# Side-chain preferences of a minibinder against a phage head-tail joining protein

The target is a phage head-tail joining protein from Bacillota, or possibly one domain of it. Its binding site spans several strands and neighbouring loops, and offers both hydrophobic and charged side chains.

Target sequence: MIADYLNQTATWKRTVGLNEYGEPITTSQTIKVRWEGKRRLVRDRQGQEVVSEARFFCLEEVQPGDIVEYGGREWPIIAVTEIPDLDGNIIYREVAC

Starting sequence of the 63-residue helical binder: NNNITPKEYKEFSKEMTDYFDEVEDPDVFMDAVDEIRDAGNVSYAMLGLSVFFAVLLEKEKQQ

At the outset, binder helix 3 lies against target M1, I2, Y5, F57, T81, I83, P84, L86 and Y92. Helix 2 shares target Y5 and F57 and faces the target's charged R34, E36, K38, R40, R55 and E94.

Each design is compared with the baseline, the best sequence up to that point. All structures and effects on binding are computational predictions rather than measurements.

## 1. F to W at position 52

With F to W at position 52, the binder may well bind less avidly, according to the prediction. Binder F52, in helix 3, rests on target Y5, and tryptophan reaches target I2 and Y92 too. Binder L49 gains a backbone hydrogen bond to target Y92, while binder F53 trades target F57 for I91. Disturbing F53 perhaps costs more than the added contacts repay.

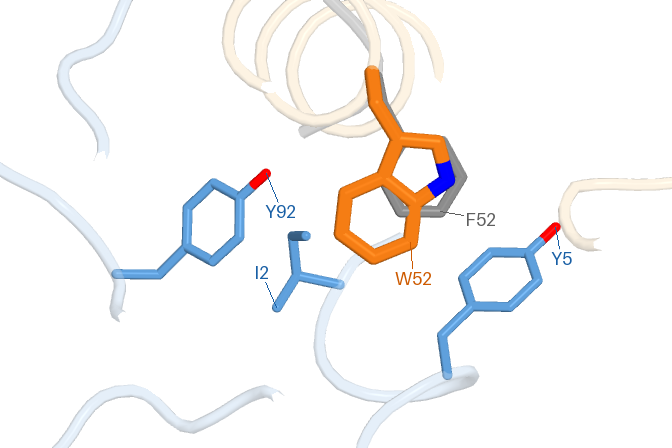
F to W at position 52, with the old side chain gray, the new one orange, and target I2, Y5 and Y92 blue. In every panel, a dashed line is a polar contact in that particular model; the text goes by what most predictions agree on, which may be fewer bonds.

## 2. L to I at position 57

The change is L to I at position 57, and predicted binding is about the same. This helix 3 residue switches from target I2 to Y92, so one hydrophobic contact seems to substitute for another. The salt bridge between binder D31 and target K38 also disappears. The baseline stands.

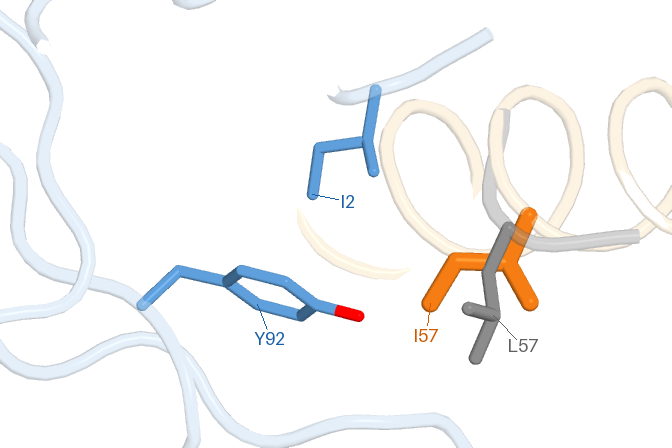
L to I at position 57, with target I2 and Y92.

## 3. F to W at position 52 and F to L at position 53

As a variant of the baseline, F to W at position 52 with F to L at position 53 is predicted to be a far weaker binder. In the baseline, F53 projects from helix 3 among target Y5, F57, I83 and Y92. The variant cannot be placed reliably, so its contacts are unknown. Tryptophan alone does less harm, suggesting that the smaller leucine fills this aromatic patch poorly.

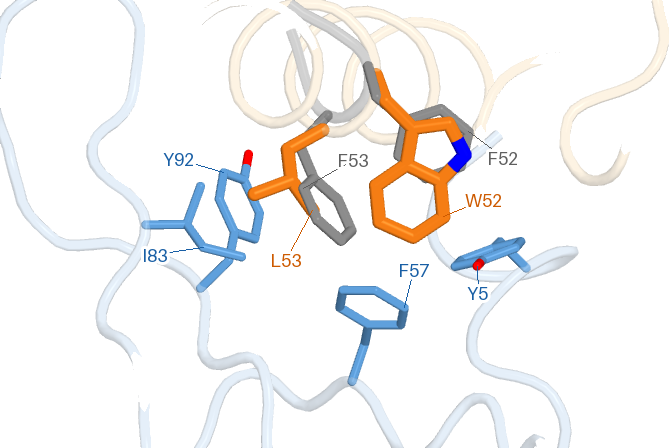
F to W at position 52 and F to L at position 53, overlaid on the baseline pose, with target Y5, F57, I83 and Y92.

## 4. D to Y at position 34 and L to V at position 47

D to Y at position 34 with L to V at position 47 is expected to render the binder less potent. Binder D34, in helix 2, forms salt bridges with target K38 and R55, although it lies near the target's acidic E36 and E94. Binder L47, in helix 3, has no consistent target contact. The variant's placement is uncertain; losing the charge pairs may matter, but neither change is tested alone.

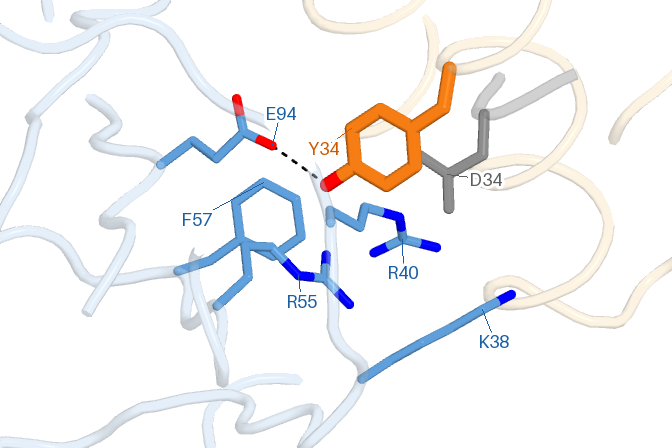
D to Y at position 34, with target K38, R40, R55, F57 and E94.

## 5. R to P at position 37

With R to P at position 37, the binder is predicted to bind far less avidly. Binder R37 pairs with target E94, despite the nearby positive charges of target R40 and R55. Proline removes the charge and may distort helix 2, either of which could explain why no dependable binding geometry emerges.

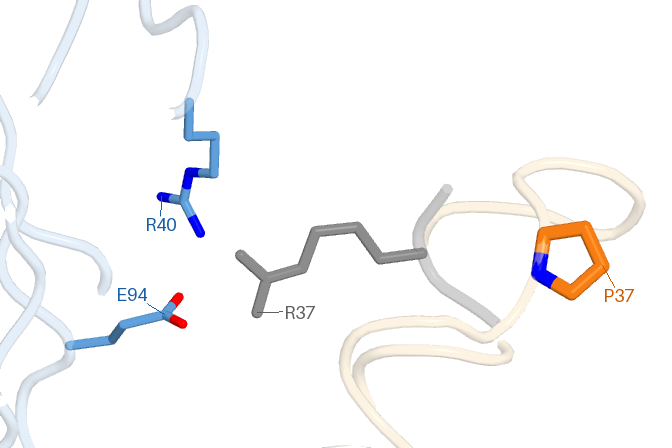
R to P at position 37, overlaid on the baseline pose, with target R40 and E94.

## 6. F to V at position 53 and A to I at position 54

Two changes are made, F to V at position 53 and A to I at position 54, and the computed outcome is a steep decline. Both lie in helix 3, where binder F53 fills the aromatic patch and A54 touches target L86. Valine may be too short and isoleucine too bulky, but the variant's pose is unreliable and their effects cannot be separated.

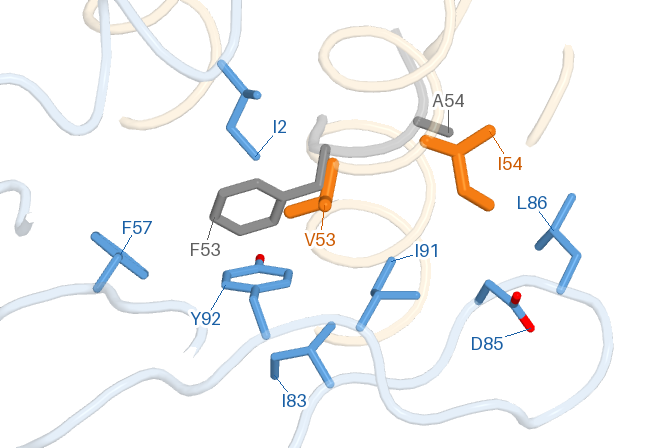
F to V at position 53 and A to I at position 54, with target residues including F57, I83, L86 and Y92.

## 7. L to Y at position 49

The variant with L to Y at position 49 is modelled as about equally effective. Like leucine, tyrosine reaches from helix 3 to target F57 and I83, so a ring appears to fit. Elsewhere, binder M46 loses target I83, while binder D27 no longer lies near the like-charged target E36. Leucine is retained.

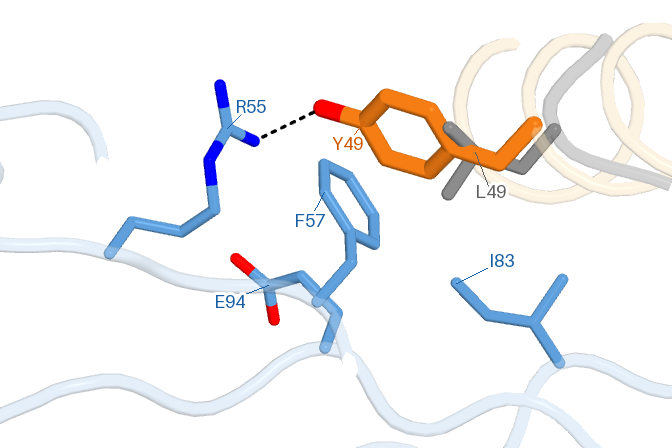
L to Y at position 49, with target R55, F57, I83 and E94.

## 8. I to L at position 36

I to L at position 36 leaves predicted potency essentially unchanged. Neither side chain makes a persistent target contact from this helix 2 position, which may explain the tolerance. Binder D31 loses target K38 and binder E60 loses target M1, without evident cost. The change is not kept.

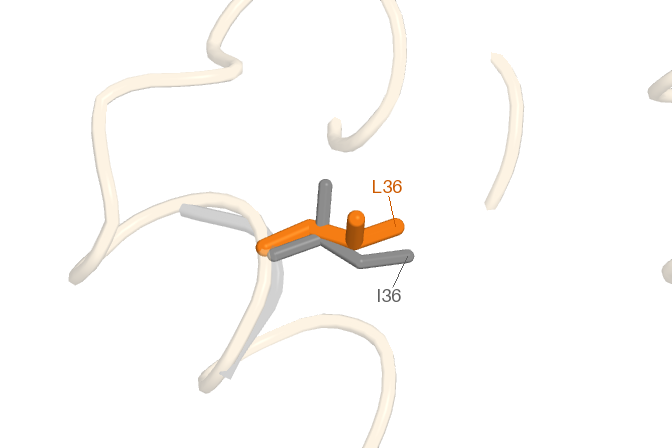
I to L at position 36, with no target residue near enough to draw.

## 9. F to R at position 53

With F to R at position 53, the binder is expected to bind far less avidly. A flexible, charged side chain replaces the ring seated among target Y5, F57, I83 and Y92, and no trustworthy complex results. This change isolates position 53 and suggests that the patch needs a large nonpolar surface.

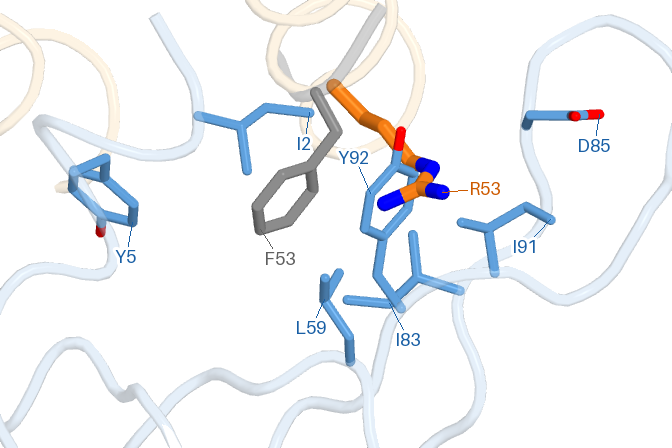
F to R at position 53, overlaid on the baseline pose, with target residues including I2, Y5, I83 and Y92.

## 10. L to K at position 49 and F to V at position 53

The changes are L to K at position 49 and F to V at position 53, and predicted binding falls sharply. Both original residues cover target F57 and I83, whereas the variant has no settled placement. Adding charge while shrinking a neighbour probably undermines that hydrophobic cover, though each change's share is unknown.

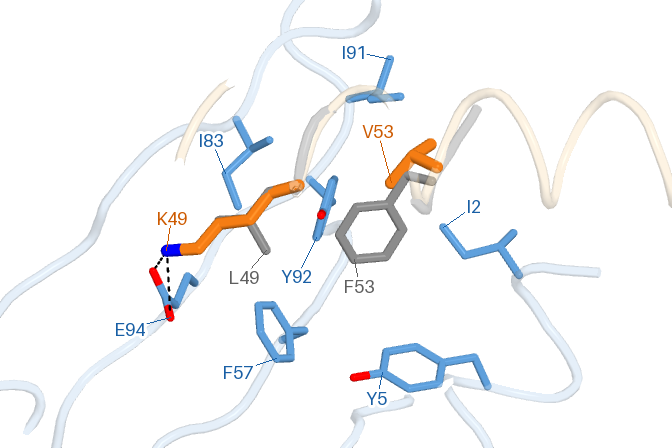
L to K at position 49 and F to V at position 53, with target residues including Y5, F57, I83 and Y92.

## 11. L to N at position 49

The variant with L to N at position 49 is predicted to be a weaker binder. Its contacts cannot be assigned with confidence, but a short polar amide is presumably a poor substitute for leucine against target F57 and I83.

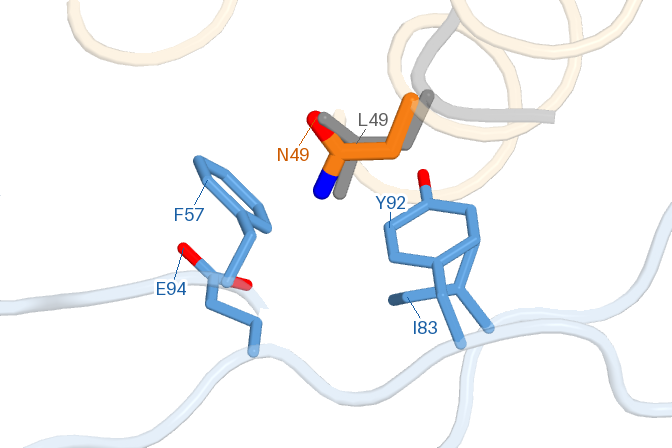
L to N at position 49, with target F57, I83, Y92 and E94.

## 12. D to W at position 31

D to W at position 31 renders the modelled binder neither clearly more nor less potent. Binder D31, in helix 2, forms a salt bridge with target K38, while tryptophan finds no regular partner. That bridge therefore appears dispensable. The starting sequence remains the baseline.

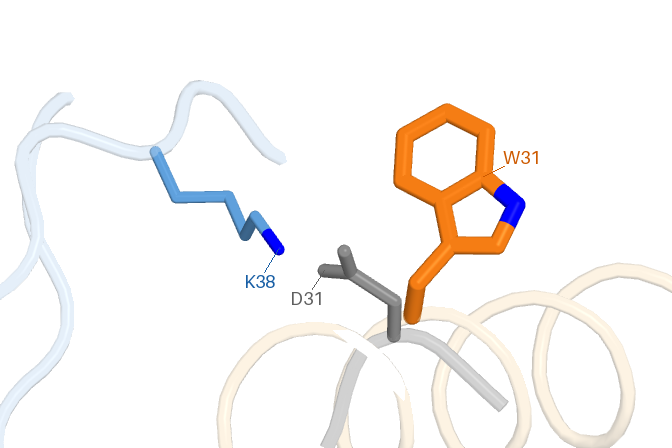
D to W at position 31, with target K38.

## 13. Y to R at position 9

With Y to R at position 9, the prediction is that the binder may well bind more avidly. Both side chains only graze target L86 from helix 1, and binder D31 loses its bridge to target K38. These contacts do not explain the gain. The design becomes the baseline.

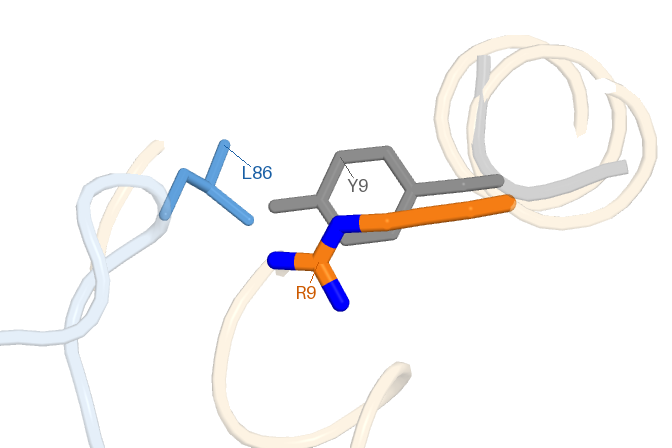
Y to R at position 9, with target L86.

## 14. P to F at position 26

The change is P to F at position 26, and the computed outcome for binding is a decline. Binder P26, in helix 2, sits against target Y5, which phenylalanine hardly brushes despite its size. Proline's compact, rigid ring seems the better fit and is retained.

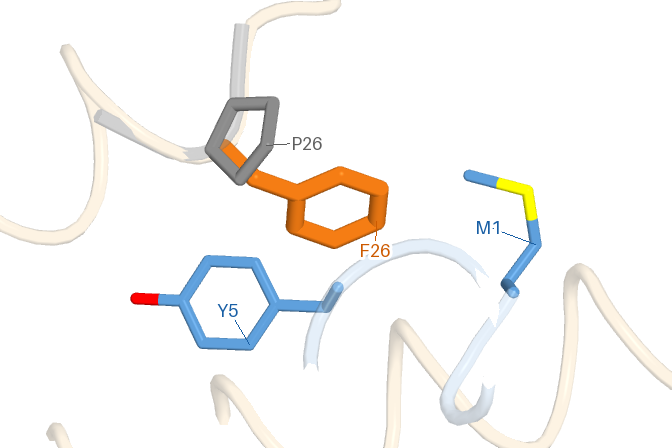
P to F at position 26, with target M1 and Y5.

## 15. L to F at position 49

As a variant of the baseline, L to F at position 49 is expected to bind about equally well. Phenylalanine keeps target F57 and I83 and also reaches target E94, while binder D31 regains target K38. As with tyrosine, extra bulk apparently adds little once the hydrophobic pair is covered. Leucine stays.

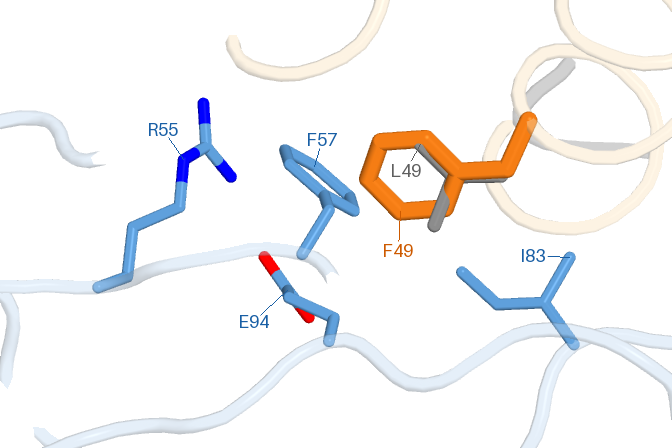
L to F at position 49, with target R55, F57, I83 and E94.

## 16. N to S at position 1 and S to I at position 13

N to S at position 1 with S to I at position 13 is predicted to render the binder more potent. Position 1, in the terminal loop, has no lasting target contact in either form. Nor does binder S13 in helix 1, but isoleucine there lies against target L86. This hydrophobic contact is a plausible cause, although no design isolates it. Both changes enter the baseline.

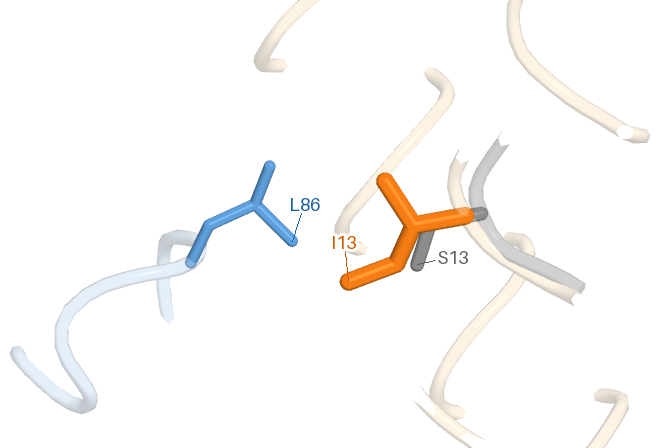
S to I at position 13, with target L86.

## 17. M to L at position 46

With M to L at position 46, the binder is expected to bind more avidly. In helix 3, methionine contacts target T81 and I83, whereas leucine contacts target I83 and P84. The less flexible, branched side chain may suit this more nonpolar pair. The change is kept.

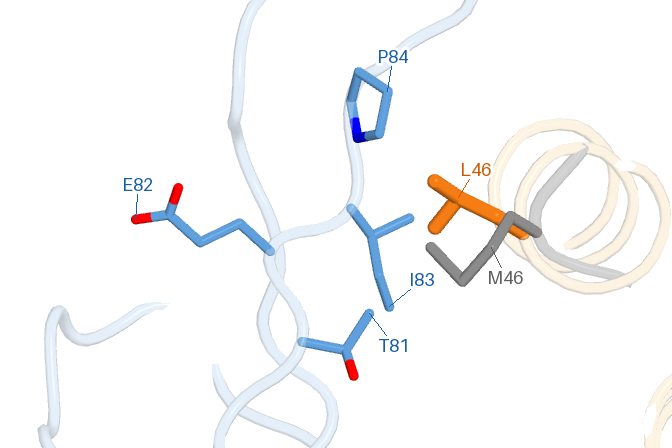
M to L at position 46, with target T81, E82, I83 and P84.

## What the target wants from a binder

The best design combines N to S at position 1, Y to R at position 9, S to I at position 13 and M to L at position 46. It is predicted to bind far better than the start, with a confidently modelled interface.

Final sequence: SNNITPKERKEFIKEMTDYFDEVEDPDVFMDAVDEIRDAGNVSYALLGLSVFFAVLLEKEKQQ

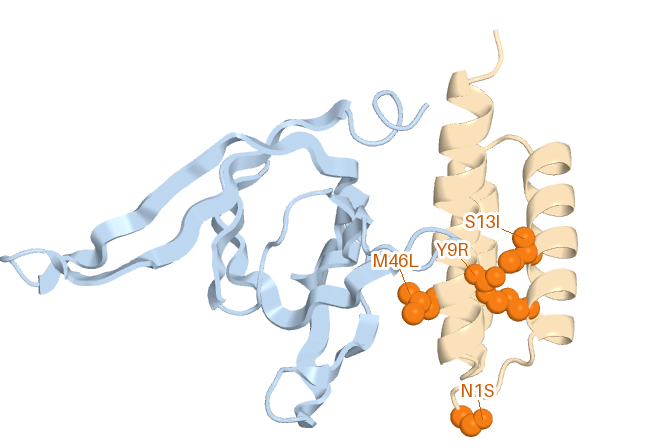
The final complex, with the target pale blue, the binder pale orange and side chains that differ from the start as orange spheres.

The predictions favor a hydrophobic face on helix 3, centred on phenylalanine at position 53 against target I2, Y5, F57, I83 and Y92. Every design replacing it fares far worse. Position 49 accepts leucine or an aromatic ring, position 46 prefers leucine to methionine, and position 52 prefers phenylalanine to tryptophan.

On helix 2, they favor keeping binder P26 against target Y5, binder D34 opposite target K38 and R55, and binder R37 opposite target E94, though neither charge is tested cleanly. On helix 1, the favored residues meet target L86: binder I13 rests against it, and in the final complex binder R9 hydrogen-bonds to its backbone.

Binder positions 31, 36 and 57 tolerate the substitutions tried. The predictions argue against small or charged residues at position 53, a short polar one at 49, a bulky ring at 26 and proline at 37.